# How a nanobody meets a winged helix regulator

The target was a winged helix family transcriptional regulator from Flavobacteriaceae, and the sequence shown may be one domain of it.

Target sequence: MSNNNIYSNEVVFCNLKVDINKKKFFVDSKEVKLPKKEFKIIKLLISNPEKVFERKEIFDVVWGNDVIVGERTLDVHIRKLRKKIGGDYIRTIKGVGYALV

The binder was a nanobody of 125 residues.

Starting binder sequence: QVQLQESGGGLVQAGGSLRLSCAASGRLINIITFGWFRKAPGKEREFVAAINILLERTYYADSVKGRFAFSRDNAKNTVYLQMNSLKPEDTAVYYCVAGPPGLTLLPNPDAYDYWGQGTQVTVSS

Modelled complex:
């Protein structure tokens, strides 16, 4: 049993799942190991499905205000994340940011 | 069904401290915001504090900022509210609340799906 069924705490969106306490991510009930930045991105997106998170907000949350990264860094991480979760869950809002839909 | 149980209330002198606990039982699916509201006689329910346990972000009402602090036991679905420098105006019944992903209207009590039974905090002068 991977959880305590009395006290389990999960965030679920379609076939995506985050186990909050164990800090694990699942697609179709199978654990998917994500690099730290990809995990932070999916946690942010799944925290408010259908909200369009602006690029600046994602950068601030995932990389913090003290780190200077190239503008394309986010796009590369989104592409890698899309390959791992499949489907069209992550929508690009051109010129604005990304949403989980 | 999620159930919330508060504990830790009581009588304390002004300037004192109390720690409230809120234990969540049941299977928690899509519950990532925990919070506290309080109701004093003759007043509306007032937002006190909230924590997004997925993003590990805390929020406080201006009236308690710097005096109250959230914490959580990662192994248990229990959140704590440490209340320091208590004032008579903090006297109220304190309710633990829980809400879904995407909760953005933190001060609105109608936005929370789950409410505890409340615990009385009384601060004497």
């Amino acid at each position: 049993m991977s959880n305590n069924n009395i006290y389990s705490n999960e965030v679920v969106f379609c076939n995506l799942k985050v186990d909050i306490n164990k800090k694990k991510f699942f697609v179709d009930s199978k654990e998917v190991k994500l690099p730290k930045k990809e995990f932070k991105i999916i946690k942010l997106l799944i925290s408010n499905p259908e909200k369009v998170f602006e690029r600046k907000e994602i950068f601030d949350v995932v990389w913090g205000n003290d780190v200077i990264v190239g503008e394309r860094t986010l796009d590369v991480h989104i592409r890698k994340l899309r390959k791992k979760i499949g489907g069209d869950y992550i929508r690009t809002i051109k010129g604005v940011g990304y949403a989980l839909v | 069904q999620v159930q919330l149980q508060e504990s830790g209330g009581g009588l304390v002198q002004a300037g004192g401290s109390l720690r409230l606990s809120c234990a969540a039982s049941g299977r928690l699916i899509n519950i990532i915001t925990f919070g506290w509201f309080r109701k004093a006689p003759g007043k509306e329910r007032e937002f006190v504090a909230a924590i997004n346990i997925l993003l590990e972000r805390t929020y406080y009402a201006d009236s308690v900022k710097g005096r109250f602090a959230f914490s959580r036991d990662n192994a248990k679905n229990t959140v704590y509210l440490q209340m320091n420098s208590l004032k008579p105006e903090d006297t109220a019944v304190y309710y633990c609340v829980a809400g879904p992903p995407g909760l953005t209207l933190l001060p609105n009590p109608d936005a929370y799906d789950y409410w505890g039974q409340g615990t009385q905090v009384t601060v004497s002068s």

Every structure and every verdict on binding here was computed, not measured; whether any of these designs truly binds is unknown.

The modelled site on the target had two characters. One was an edge of exposed backbone around Tyr7 to Val12. The other was a greasy patch with charge at its rim, formed by Val18, Ile20, Lys43, Leu44 and Ser47. In the starting design, binder CDR1 ran along the edge: Leu28 and Asn30 made backbone hydrogen bonds there, and Arg27 formed a salt bridge with target Glu10. CDR2 covered the patch with Ile53, Leu54 and Leu55, while its Glu56 paired with target Lys23. CDR3 added a backbone hydrogen bond from Gly102 to target Ser47. Each candidate below was built on the running best.

## The far end of CDR2

The first candidate carried Arg57 to Met. With it, the binder's affinity for the target was predicted to rise. Arg57 had only grazed target Val61, whereas Met57 packed against it. Binder Asn77, in the framework, also gained a side-chain hydrogen bond to the backbone of target Ser8. A flexible hydrophobic side chain probably suits a valine better than a charged one does. Met57 was carried forward.

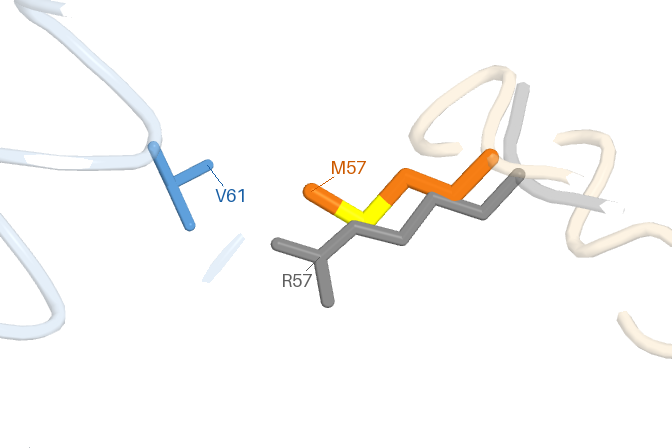
Arg57 to Met beside target Val61, with the old side chain in gray, the new one in orange and the target in blue. These views use one predicted model apiece and draw its polar contacts as dashes; the description keeps to bonds found in a majority of the models.

## CDR1 along the target's edge

The next candidate paired Arg27 to Leu, in CDR1, with Gly102 to Arg, in CDR3. Its predicted affinity was a decline from the running best. Arg27 lost its salt bridge with target Glu10, and residue 102 lost its backbone hydrogen bond with Ser47; neither newcomer found a steady contact. Leu28 and Asn77 also lost hydrogen bonds to Ser8. Leucine cannot replace a charge pair, which may have contributed, but the two substitutions were not separated.

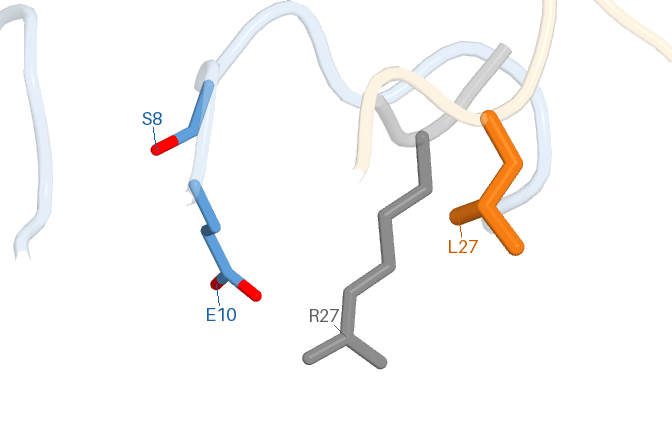
Arg27 to Leu, shown with target Ser8 and Glu10.

Two CDR1 substitutions followed together, Ile29 to Arg and Ile31 to His. This variant was predicted to lose affinity. Ile29 had packed on target Val12, which Arg29 merely brushed, and His31 held nothing steadily. The binder shifted in the model: Cys22 and Phe34 picked up contacts with target Ile6, and Phe34 with Tyr7, while Arg27 lost its salt bridge and Leu28 its hold on Ser8 and Asn9. A likely factor is that a charged side chain sits poorly against a valine.

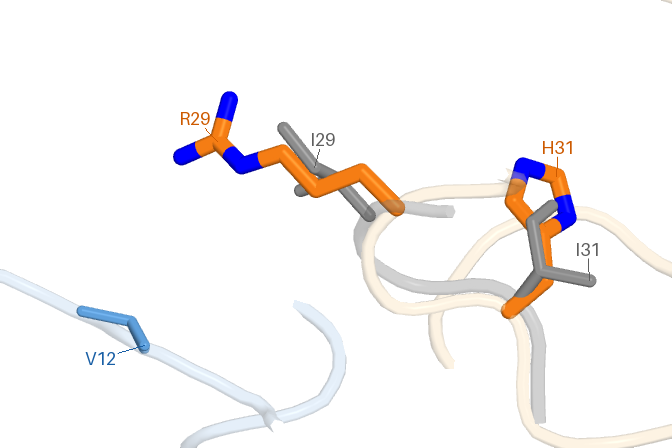
Ile29 to Arg and Ile31 to His near target Val12, with the old binder laid onto the new pose.

## The CDR2 tip on the greasy patch

Leu55 to Glu came next, alone. With it, the binder's affinity was predicted to fall a long way. Leu55 had packed on target Lys43, Leu44 and Ser47. For Glu55 the model gave no placement worth trusting, so its new contacts cannot be read. One might have hoped for a charge pair with Lys43; the cost of putting a charge in a largely hydrophobic spot probably outweighed it.

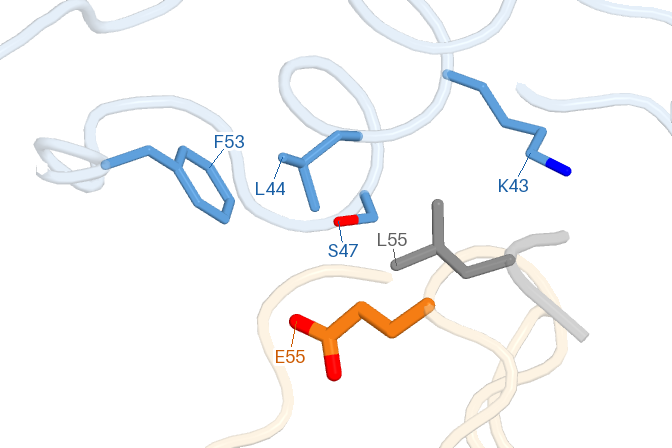
Leu55 to Glu, shown with target Lys43, Leu44, Ser47 and Phe53.

Another candidate joined Arg27 to Ile with Ile53 to Arg. Its predicted affinity was a steep decline from the running best. Arg53 still packed on target Ile20 and even gained a hydrogen bond to Asn9. Ile27, however, had no salt bridge with Glu10, Leu28 lost its backbone hydrogen bond to that same residue, and Leu54 slid from Ile20 to Val18. The local gain at 53 evidently did not compensate, perhaps because the charge pair at 27 was gone; the pair of substitutions leaves the blame undivided.

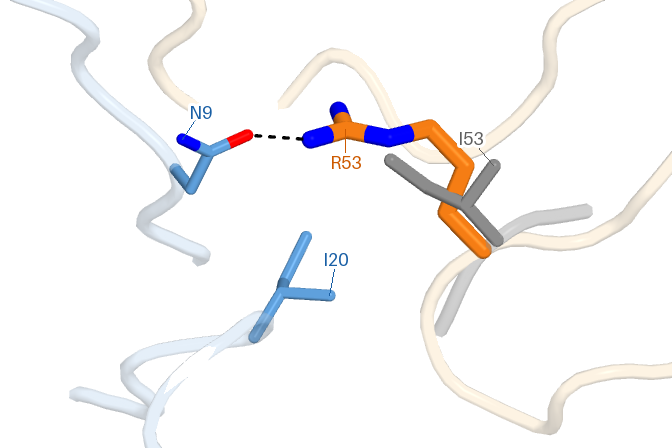
Ile53 to Arg, shown with target Asn9 and Ile20.

Position 57 was then revisited with Met57 to Thr, alongside Asn108 to Ser in CDR3. This variant was predicted to lose affinity. Thr57 no longer reached target Val61 steadily, and Asn77 lost its hydrogen bond to the backbone of Ser8. Residue 108 had no steady target contact before or after. Threonine's shorter, more polar side chain is a plausible reason, though the substitutions were tested only together.

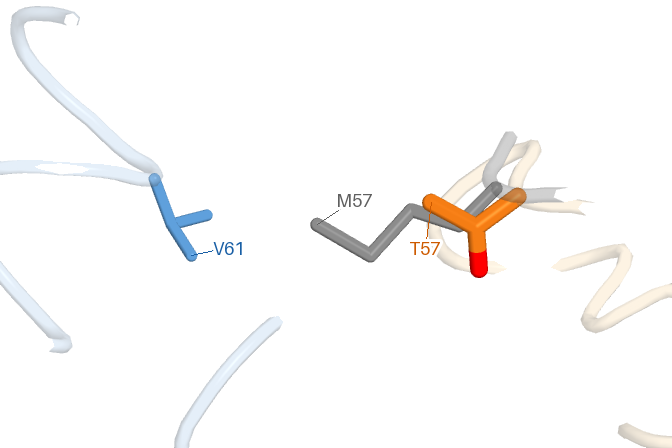
Met57 to Thr beside target Val61.

Leu54 to Glu and Leu55 to Thr changed both leucines at the tip. With them in place, the binder's affinity was predicted to fall sharply. Leu54 had packed on target Ile20, Lys43 and Ser47, next to Leu55 on its own part of the patch. No reliable placement emerged for either replacement. Removing two hydrophobic side chains at once likely stripped the patch of its cover.

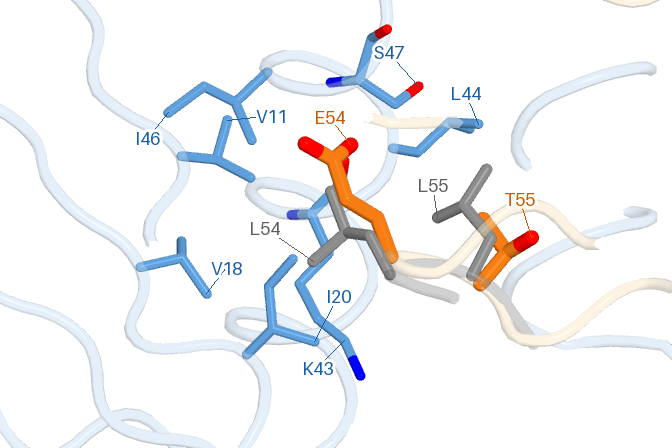
Leu54 to Glu and Leu55 to Thr, laid onto the earlier design's pose, with target Val11, Val18, Ile20, Lys43, Leu44, Ile46 and Ser47.

Leu55 to Arg then tested the opposite charge from glutamate, on its own. Its predicted affinity was a severe decline from the running best. Again the model could not settle the new side chain against Lys43, Leu44 and Ser47. Since both charges fared badly here, the sign of the charge seems to matter less than the loss of a greasy side chain.

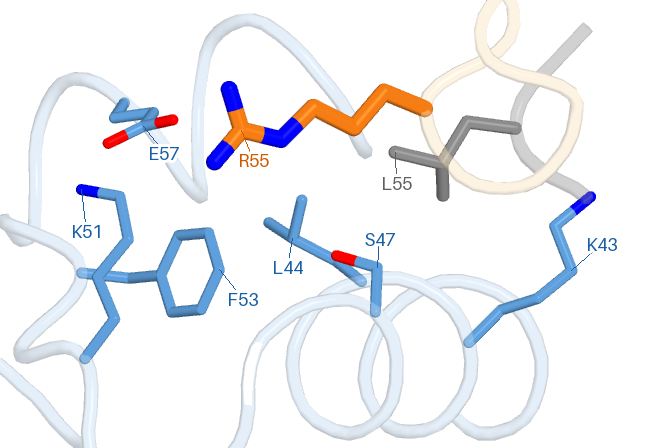
Leu55 to Arg, shown with target Lys43, Leu44, Ser47, Lys51, Phe53 and Glu57.

Next, Leu55 to Phe kept the position hydrophobic, accompanied by Ile31 to Val in CDR1. This variant was predicted to lose much of its affinity. Phe55 did pack, on target Lys43, Leu44 and Val61, but no longer on Ser47. Asn77 lost its hydrogen bonds to Ser8 and Asn21, and Gly102 its backbone bond with Ser47. Val31 touched the target only lightly, as Ile31 had. The larger aromatic ring may have been too bulky, although Ile31 to Val cannot be excluded as a cause.

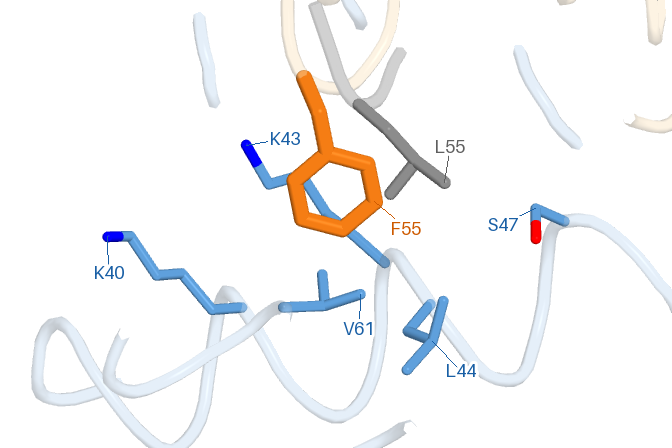
Leu55 to Phe, shown with target Lys40, Lys43, Leu44, Ser47 and Val61.

Phe34 to Arg and Leu54 to Arg were made together. With both, the binder's affinity was predicted to drop heavily. Phe34 had merely grazed target Asn9, while Leu54 had packed on Ile20, Lys43 and Ser47. Neither arginine was placed with confidence. A positive charge brought towards Lys43 is unlikely to help, but the share owed to each substitution is unknown.

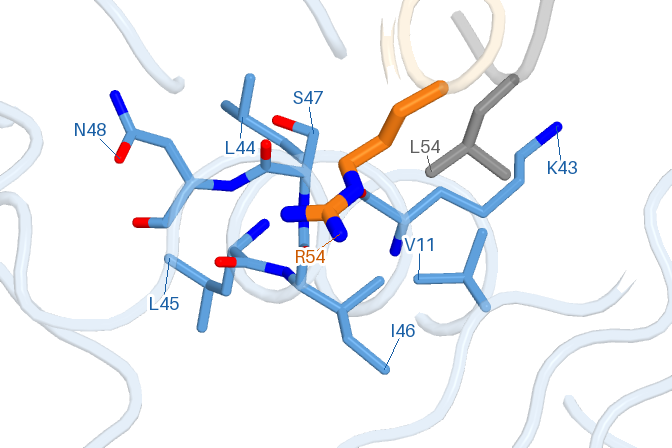
Leu54 to Arg, laid onto the earlier design's pose, with target Val11, Lys43, Leu44, Leu45, Ile46, Ser47 and Asn48.

Leu54 to Pro was combined with Gly102 to Val. The predicted affinity was far below that of the running best. The leucine's packing and the glycine's backbone hydrogen bond with Ser47 were both put at risk, and the model offered no dependable view of what replaced them. Proline is smaller and more rigid than leucine, which may have left the patch poorly filled.

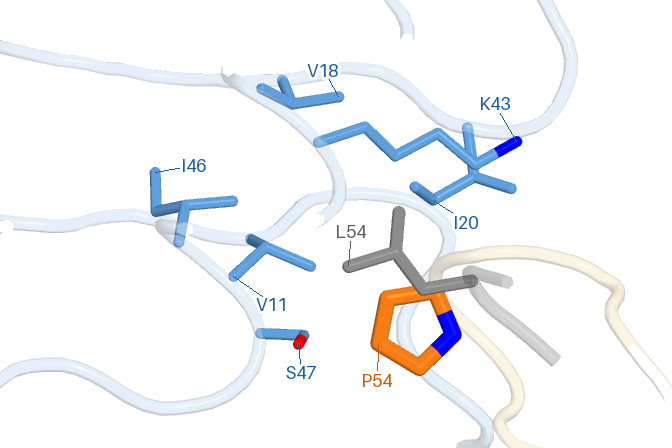
Leu54 to Pro, shown with target Val11, Val18, Ile20, Lys43, Ile46 and Ser47.

## CDR3 over Ser47

Gly102 to Ser was tried alone. This variant was predicted to keep roughly the affinity of the running best. Ser102 lost the backbone hydrogen bond with target Ser47 and only skimmed Asn48. Leu55 also came away from Ser47, and Asn77 lost its bond to Ser8. Against that, Ile29 packed on Glu10 and Leu54 on Val11. These gains and losses may have balanced. The running best kept Gly102.

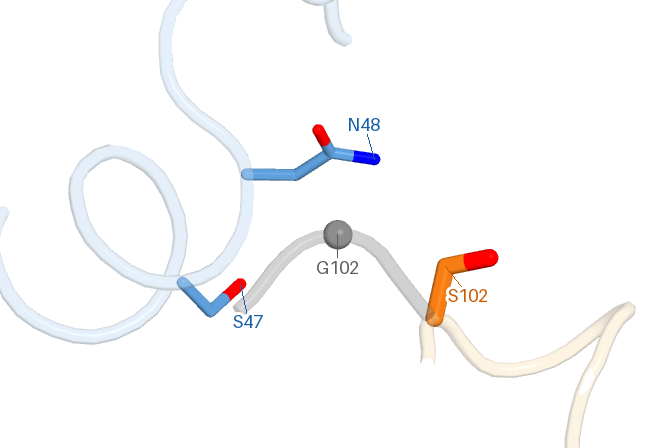
Gly102 to Ser, shown with target Ser47 and Asn48.

Pro101 to Val and Leu103 to Arg came as a pair. With them, the binder's affinity was predicted to rise. Pro101 had skimmed target Ile46, Ser47 and Pro49; Val101 packed on Ser47 and Pro49. Residue 103 had no steady contact either way. Leu54 gained Val11, yet Arg27 lost its salt bridge with Glu10 and Asn77 its bond to Ser8. Better hydrophobic packing by valine may explain part of this, but the pair was not split. Both substitutions were carried forward.

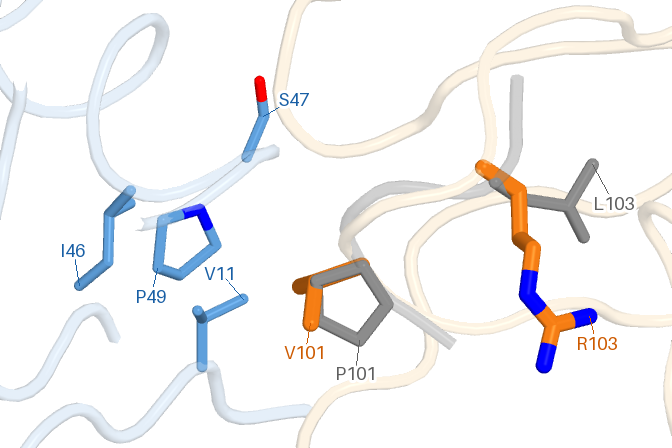
Pro101 to Val and Leu103 to Arg, shown with target Val11, Ile46, Ser47 and Pro49.

## The start of CDR1

Gly26 to Asp and Asn30 to Asp were introduced together. The predicted affinity was a large decline from the running best. Gly26 had just touched target Tyr7. Asn30 had done more, with a backbone hydrogen bond to Glu10 and a side-chain one to the backbone of Val12. The model lost confidence in both positions. New negative charge near Glu10 may have been unfavorable.

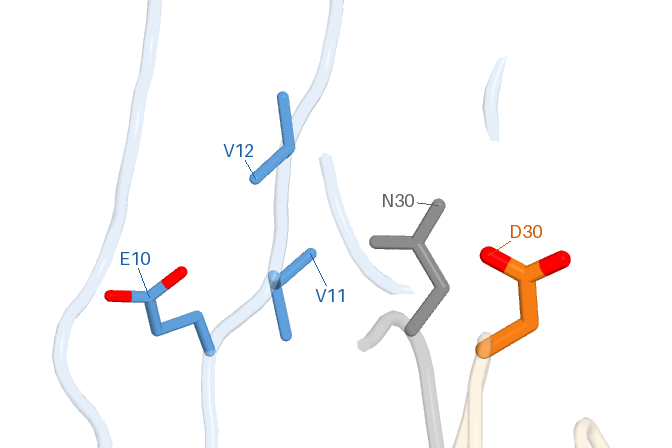
Asn30 to Asp, laid onto the earlier design's pose, with target Glu10, Val11 and Val12.

Gly26 to Asn was then paired with Ile53 to Val. This variant was predicted to gain affinity. Asn26 packed on target Tyr7 and made a backbone hydrogen bond with Ser8, while Val53 stayed on Ile20 as Ile53 had. Lys76 joined in on Tyr7, Asn77 moved its bond from the backbone of Tyr7 to that of Ser8, and Val101 shifted from Ser47 to Val11. Asparagine offers a side chain where glycine has none, a likely help beside Tyr7. Both substitutions were carried forward, their separate shares unknown.

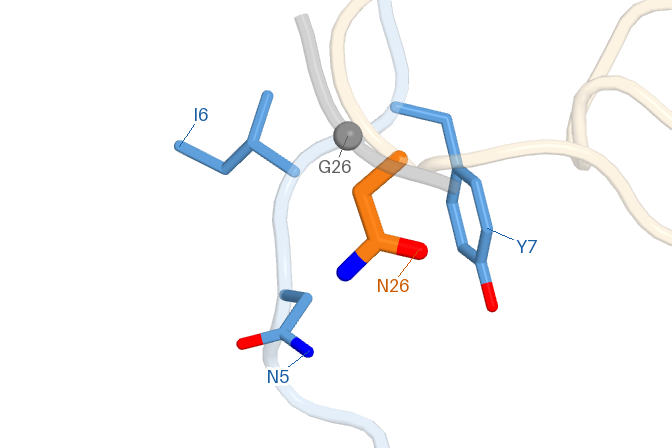
Gly26 to Asn near target Asn5, Ile6 and Tyr7, with the old binder laid onto the new pose.

Ile29 to Thr and Asn30 to Thr were tried together. With them, the binder's affinity was predicted to fall far. Ile29 had been lightly touching Glu10 and Val12, and Asn30 still held its hydrogen bonds to Glu10 and Val12. No trustworthy placement came back for either threonine. Threonine is uncharged, so charge alone cannot explain the failures at 30; asparagine's longer amide side chain may matter.

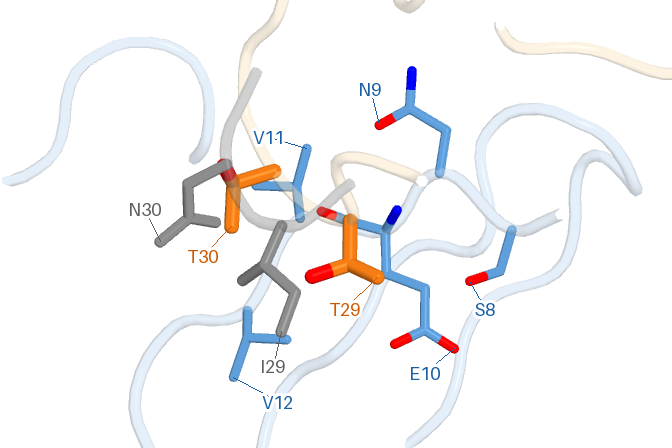
Ile29 to Thr and Asn30 to Thr, laid onto the earlier design's pose, with target Ser8, Asn9, Glu10, Val11 and Val12.

## The whole interface

The overall best was therefore the design carrying Asn26, Val53, Met57, Val101 and Arg103, predicted to bind far better than the start.

Final binder sequence: QVQLQESGGGLVQAGGSLRLSCAASNRLINIITFGWFRKAPGKEREFVAAINVLLEMTYYADSVKGRFAFSRDNAKNTVYLQMNSLKPEDTAVYYCVAGPVGRTLLPNPDAYDYWGQGTQVTVSS

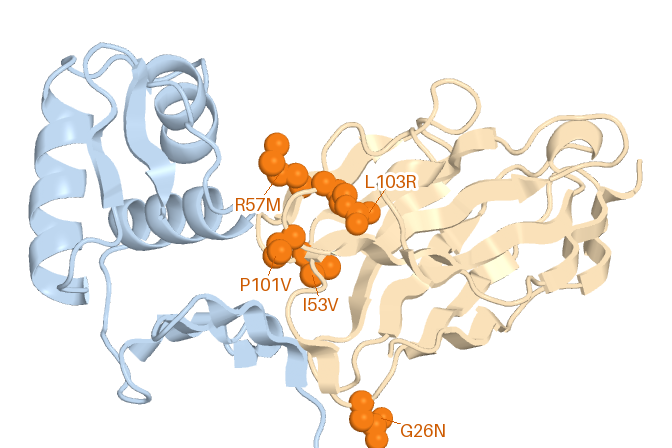
The whole final complex, with the target in pale blue, the binder in pale orange and the side chains that differ from the start as orange spheres.

What, then, did this target want? The predictions favored leucines at 54 and 55 over the greasy patch. At 55, either charge alone was very costly, and phenylalanine and threonine also failed, though in company. At 54, glutamate, arginine and proline all failed, each beside another substitution. Position 53 accepted isoleucine or valine on Ile20; arginine there came only in a losing pair.

Along the edge, asparagine at 30 was best kept, with hydrogen bonds from both backbone and side chain, and isoleucine at 29 was the safer choice. The evidence against their replacements came from pairs. Asparagine at 26 looked favorable beside Tyr7, while aspartate there appeared only in a losing pair. The salt bridge from Arg27 was less decisive than it seemed: its hydrophobic replacements sat in losing pairs, yet the bridge also vanished in a candidate that improved.

Methionine at 57 beat arginine outright, and valine at 101 arrived with a gain shared with Arg103. Gly102 tolerated serine, but arginine and valine there came in losing pairs. Glu56 to Lys23, and Arg72 and Asn77 to Asn21, were never tested by substitution, but they persisted in the final model and are sensible to keep. Above all, the predictions advise against placing charge on the greasy patch.